# Substitutions in a minibinder against an Exiguobacterium reductase

The binder covers a surface where strands, loops and short helical stretches meet, mixing methionines and aromatic rings with polar groups. This surface belongs to a pyrroline-5-carboxylate reductase family protein from Exiguobacterium, possibly to a single domain of it.

Target sequence: MNILMVGAGSMSESLVRGWLASGVSPEQITMTNRSDRTRLTALQAELGVQIVDEEDVNAYDIVVLAMQPDGVIPYVQSKTWSTPLLVSVAAHIEPSEIEEASGLPAVCAMPNTPVAYRSGMTGLWFGPETDDTVRETATALFERVGRTAVTYAKTMSAFM

Starting binder, with 64 residues and two helices: MSKEELMERILELNERWTRKVKKTVKKYNDKGDGDPDDFSKFFKEMKRLKEEVDREFEKMMRAQ

The predicted pose of the binder on its target:
């Protein structure tokens, strides 16, 4: 299972540290960041993860959108999507917006920084296009770094 | 502080926060009426809880 982390901020780093501590291999994690190459190379040097400049999003099983909220939809619209599970940890973005922009099922998550010590609590919002396999995959991913709490699907779909 | 003491404090923080998050999730799951403001209200409550935990965690890590 290969993960692309888009964005290299503090939440992205915390998640990556937690996943590595849970037994995910560094070779399974690739990070990218459009604006701070120095941070990417520092993270690679410390954590052993892969980094990429021009990512093929369809080469990954999971793409995690960890950029600032106003960058999420423009990033998704800039790509042609076919295969990955989309997970956003960016604030204020509904899963349905990502599904509309990508044509793929999407999950939104709100982790906290104790995920770095596998002691986080992640809120999960499933998009209306998700099935049981997608929901189980996303839940298992965040359960590696703590507990999860699934939000009410009717609340999310009220904006559809 | 030892690694063991740090992990114990982190687990205590997680337990308190977990109870608050689950209570908030249950509140909105039980409501179930499709109120369009519910997502915004729920999100604000979850964000406030996350910010509280992150501040407490950051203080704990600085004291190391």
């Amino acid at each position: 299972m290969n993960i692309l982390m888009v964005g290299a901020g503090s939440m992205s780093e915390s998640l990556v540290r937690g996943w590595l501590a849970s037994g995910v291999s560094p070779e399974q994690i690739t990070m990218t960041n459009r604006s701070d190459r120095t941070r990417l190379t520092a993270l690679q040097a410390e954590l052993g993860v892969q980094i990429v400049d021009e990512e093929d999003v369809n080469a990954y099983d999971i793409v995690v959108l960890a950029m600032q909220p106003d960058g999420v939809i423009p990033y998704v619209q800039s790509k042609t999507w076919s295969t990955p599970l989309l997970v956003s940890v960016a604030a204020h973005i509904e899963p349905s917006e990502i599904e509309e922009a990508s044509g793929l099922p999407a999950v939104c998550a709100m982790p906290n920084t104790p995920v770095a010590y596998r002691s986080g609590m992640t809120g999960l919002w499933f998009g209306p296009e998700t099935d049981d396999t997608v929901r189980e995959t996303a839940t298992a991913l965040f359960e590696r770094v703590g507990r999860t709490a699934v939000t009410y699907a009717k609340t999310m779909s009220a904006f559809m | 502080m030892s690694k063991e003491e740090l992990m114990e404090r982190i687990l205590e923080l997680n337990e308190r926060w977990t109870r608050k998050v689950k209570k908030t999730v249950k509140k909105y799951n039980d409501k179930g009426d499709g109120d369009p403001d519910d997502f915004s209200k729920f999100f604000k409550e979850m964000k406030r809880l996350k910010e509280e935990v992150d501040r407490e965690f950051e203080k704990m890590m600085r004291a190391q």

Structures and outcomes alike come from computational prediction, with no assay behind them. Each trial makes substitutions in the incumbent, the best binder so far, and is judged against it.

## 1. K22N and F43M

Seemingly, the K22N/F43M variant has about the same predicted affinity as the starting design, which stays the incumbent. In helix 1, K22N removes a positive charge near target R147. In helix 2, F43 rests against target A91, H92 and M110, whereas methionine only grazes the last two. Relieved repulsion may offset poorer packing, but the effects are not separated.

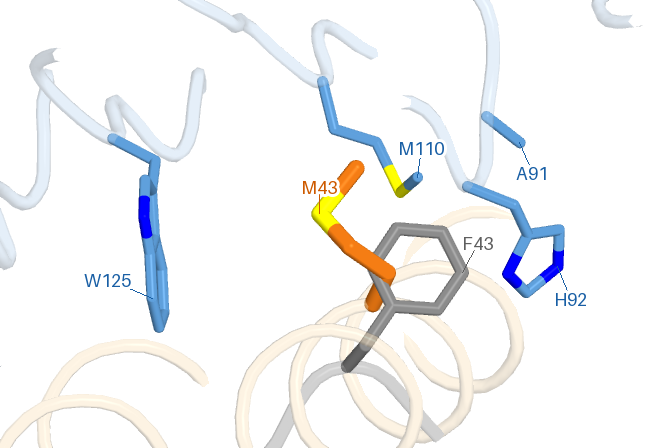
F43M beside target A91, H92, M110 and W125, with the old side chain gray, the new one orange and target residues blue. Dashes in these pictures mark polar contacts in a single prediction; the text goes by what most predictions agree on, which may be fewer bonds.

## 2. N29L

When N29L is modeled, the complex is destabilized, and the variant is dropped. Binder N29, in helix 1, hydrogen-bonds to the backbone of target Y152. Leucine cannot make that bond, a plausible reason why the variant has no reliable placement.

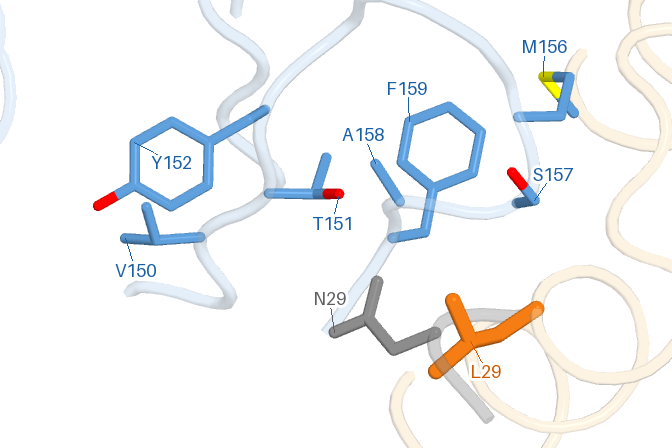
N29L near target V150, T151 and Y152.

## 3. P36L and D54Y

The P36L and D54Y substitutions, both in helix 2, reduce predicted affinity and are discarded. Binder P36 only brushes target F159, but D54 hydrogen-bonds to the backbone and side chain of target T113. Losing that compact carboxylate is the likelier cause, although the pair is tested together and its binding geometry is uncertain.

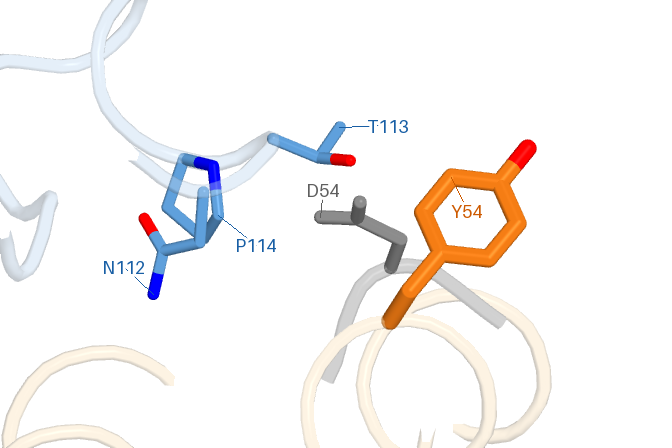
D54Y beside target N112, T113 and P114.

## 4. K31N

The K31N variant's predicted affinity is higher, and it becomes the incumbent. Neither residue at this helix 1 position touches the target consistently, and some contacts elsewhere lapse, including the bond from binder N29 to target Y152. The contacts do not explain the gain.

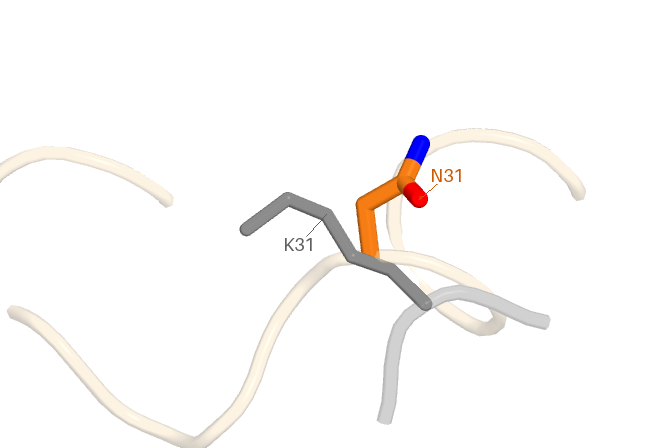
K31N, with no target residue close enough to draw.

## 5. K22Y

Modeling K22Y stabilizes the complex, and the substitution is carried forward. The incumbent's lysine has no persistent partner, whereas tyrosine lies against target M121 and A149 and hydrogen-bonds to the backbone of T148. A ring with a hydroxyl appears to suit these strands, which offer both nonpolar side chains and an accessible backbone.

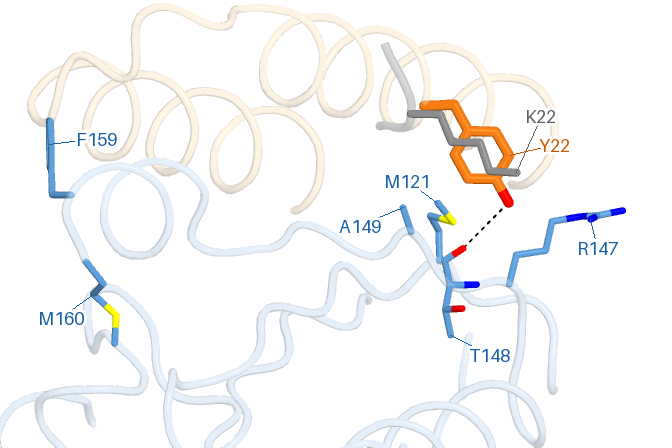
K22Y with target M121, R147, T148 and A149.

## 6. N14R and R16K

Together, N14R and R16K in helix 1 enhance predicted affinity, and both are kept. Binder N14 hydrogen-bonds to the backbone of target S119 and G120. Arginine gives up those bonds and lies along target S119 and R147, despite the like charge of the latter. Position 16 has no lasting contact either way. Packing by the long arginine chain may help, but neither substitution can be credited alone.

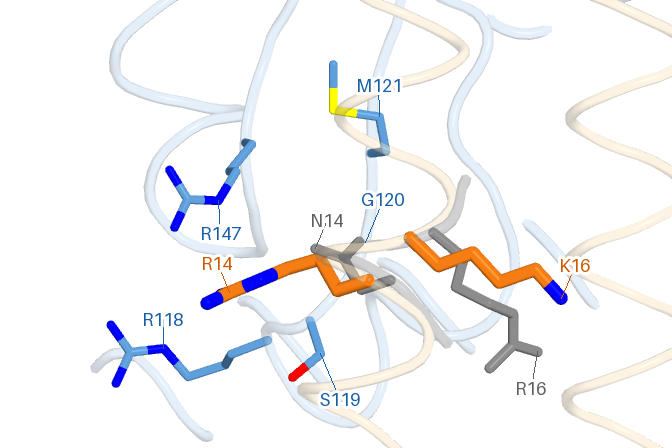
N14R and R16K, with target S119, G120 and R147.

## 7. F57V and M61F

Predicted affinity is far lower for the F57V/M61F variant, which is set aside. Late in helix 2, binder F57 spans target T113, P114 and Y117, while valine reaches only P114. Position 61 touches target Y117 as either residue. The shrunken side chain at 57 is therefore the main suspect.

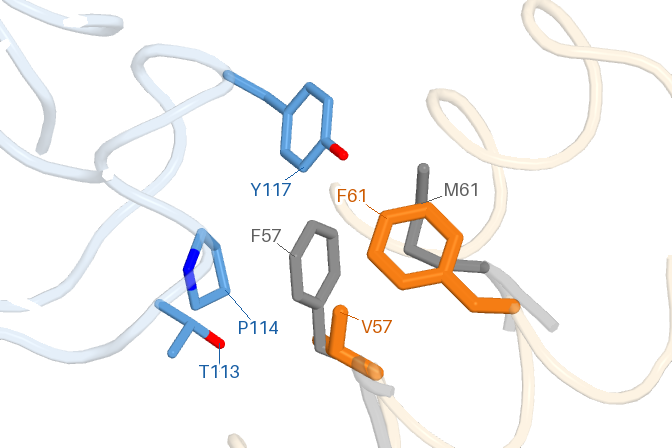
F57V and M61F against target T113, P114 and Y117.

## 8. T18S and F39Y

With T18S and F39Y, the modeled complex is stabilized, giving a new incumbent. In helix 1, serine keeps threonine's contact with target M121 but loses that with R147. In helix 2, tyrosine retains phenylalanine's contacts with target E94 and W125 and also reaches M156. Its hydroxyl may suit this partly polar site, though its contribution is not isolated.

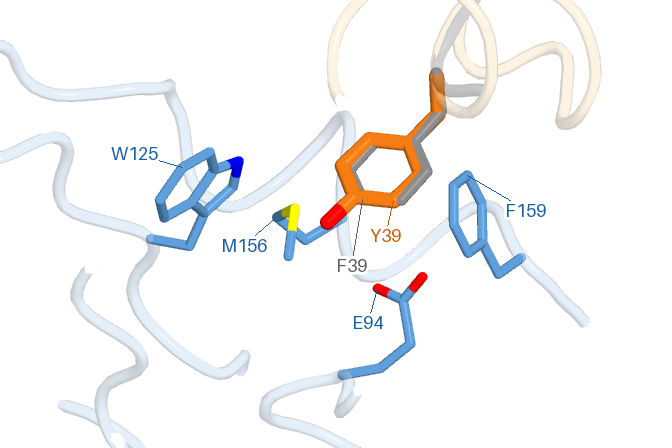
F39Y among target E94, W125, M156 and F159.

## 9. F57H

The F57H substitution sharply reduces predicted affinity and is not kept. The variant cannot be placed with confidence. Histidine is smaller and more polar than phenylalanine, so it probably makes a poor cover for target T113, P114 and Y117.

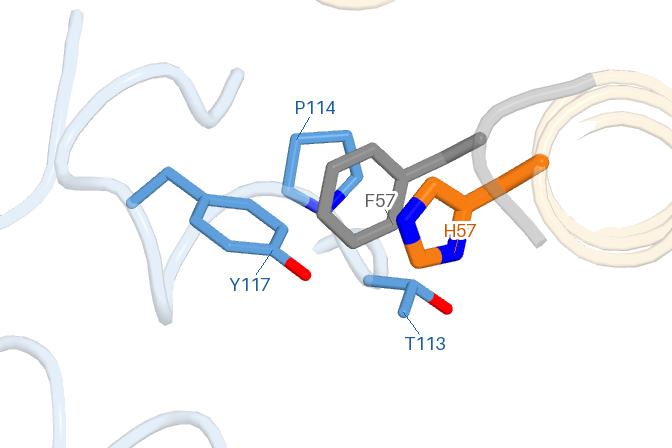
F57H beside target T113, P114 and Y117.

## 10. R14Y and V21L

The R14Y/V21L variant's computed affinity is far below the incumbent's, and it is abandoned. In helix 1, R14 lies against target S119 and R147, and V21 against target M121. A rigid ring or a longer aliphatic chain could crowd this face, but without a dependable structure the cause remains open.

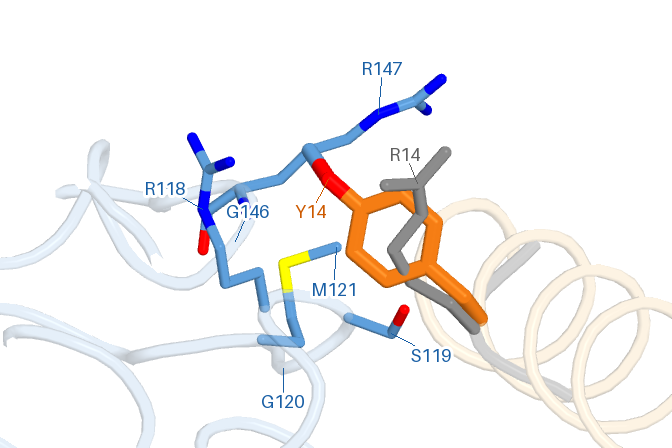
R14Y near target S119, G120 and R147.

## 11. V25F

When V25F is modeled, the complex is strongly destabilized, so valine stays. Binder V25, in helix 1, sits against target A149. The variant finds no convincing position, suggesting that a phenyl ring does not fit where the helix approaches this strand.

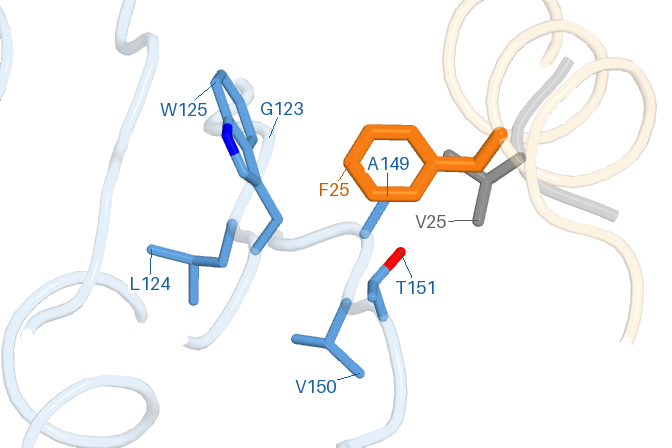
V25F near target W125, A149 and T151.

## 12. F43W

The F43W substitution greatly reduces predicted affinity and is rejected. Tryptophan keeps target M110 but exchanges A91 and H92 for W125. Binder S18, V25 and Y28 also lose contacts, with target M121, A149 and T151 respectively. The larger ring may pry helix 1 away from the strands.

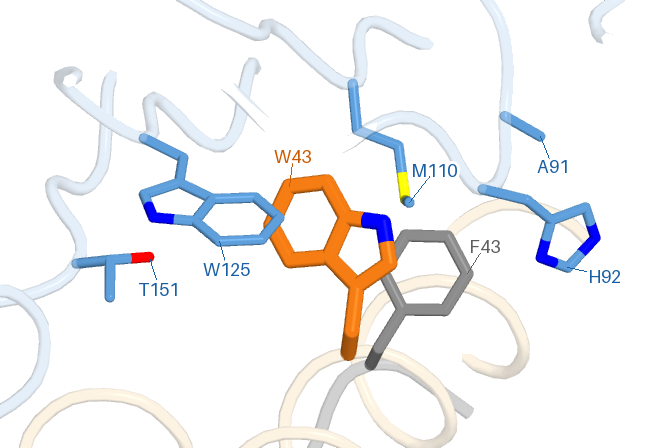
F43W among target A91, H92, M110 and W125.

## 13. W17T

The W17T variant has higher predicted affinity and takes over as incumbent. By this stage the helix 1 tryptophan has no stable contact, whereas threonine touches target M121. Binder S18 trades its own contact with M121 for a hydrogen bond to target R147, and binder M46 loses target W125. Removing bulk may let the helix settle more favorably.

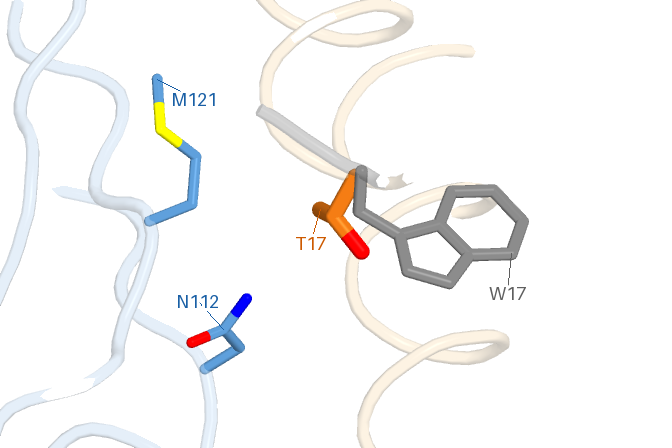
W17T beside target N112 and M121.

## 14. F43I and F57H

Modeled together, F43I and F57H strongly destabilize the complex, and neither is retained. They remove the rings that cover target A91, H92 and M110 and target T113, P114 and Y117, leaving the binder's placement uncertain. F57H is very costly alone in trial 9, so the effect of isoleucine cannot be read.

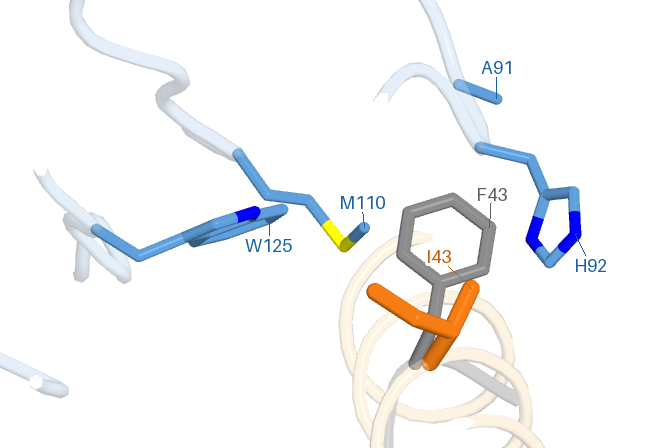
F43I near target A91, H92 and M110, with the variant laid onto the earlier design's pose.

## 15. L11A

The L11A substitution is about neutral for predicted affinity, and the incumbent stands. This helix 1 leucine only skims target S119, and alanine makes no regular contact. So marginal a contact evidently contributes little.

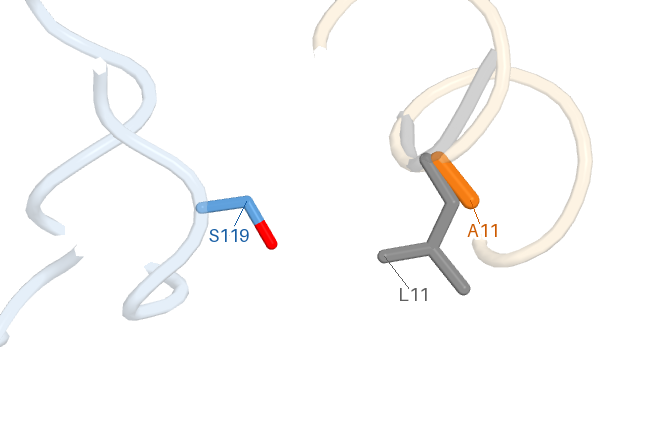
L11A near target S119.

## 16. F57H

On the present incumbent, F57H again gives far lower predicted affinity and is dropped. The binder shifts, and histidine holds none of phenylalanine's contacts. The bond from binder S18 to target R147 disappears, as does the contact of binder M61 with target Y117. The phenyl ring thus appears to help position the whole binder.

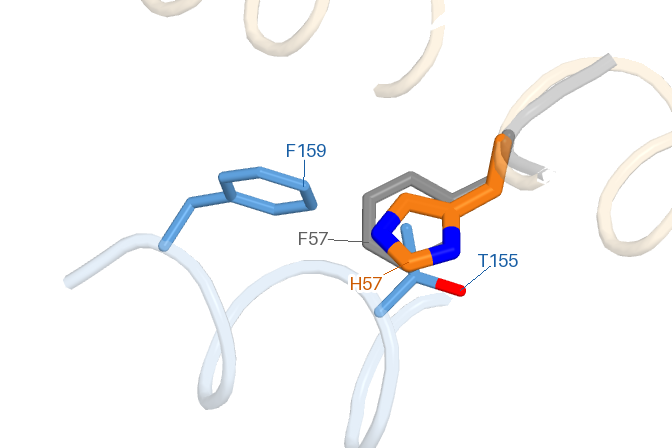
F57H with target T155 and F159, the old binder laid onto the new pose.

## 17. M7R

When M7R is modeled, the complex is essentially unaffected, and methionine stays. Early in helix 1, M7 touches target Y117, while arginine finds no consistent partner. Binder I10, F57 and M61 also meet that tyrosine, perhaps making M7 dispensable.

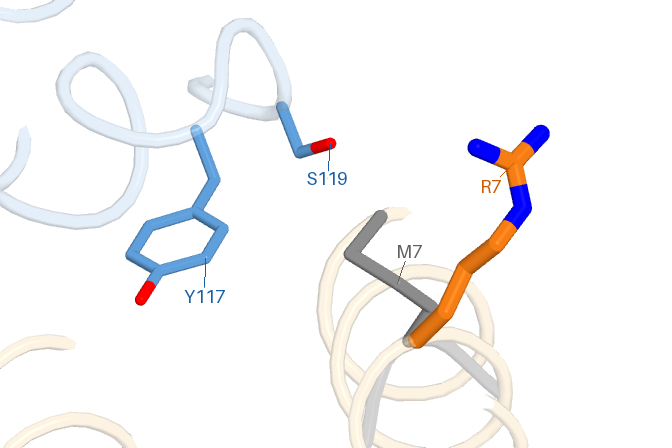
M7R near target Y117 and S119.

## What the target asks of a binder

The best design is the incumbent from trial 13, carrying N14R, R16K, W17T, T18S, K22Y, K31N and F39Y. Its predicted binding is far better than that of the start, and its interface is modeled with confidence.

Final sequence: MSKEELMERILELREKTSRKVYKTVKKYNDNGDGDPDDYSKFFKEMKRLKEEVDREFEKMMRAQ

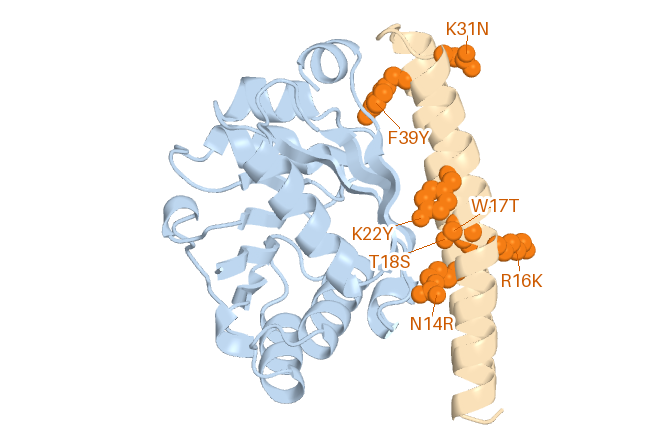
The final complex, with the target pale blue, the binder pale orange and side chains that differ from the start as orange spheres.

On binder helix 2, the predictions favor phenylalanine at 57, over target T113, P114 and Y117, and at 43, against target A91, H92 and M110, although methionine at 43 is tolerated alongside K22N. Polar anchors accompany these rings: binder D54 bonds to target T113, and binder Y39 to target W125.

On helix 1, they favor compact side chains along the strands, with T17, V21 and V25 facing target M121 and A149, and the larger tyrosine at 22. Binder N29 bonds to the backbone of target V150 and Y152. Target R147 receives a salt bridge from binder E15 and a hydrogen bond from S18, which may offset the nearby charge of binder R14. Positions 7 and 11 appear more forgiving.

The predictions argue against histidine at 57, tryptophan at 43, phenylalanine at 25 and leucine at 29. Valine at 57, tyrosine at 54 or 14, and leucine at 21 are also suspect, though each is tested only in a pair.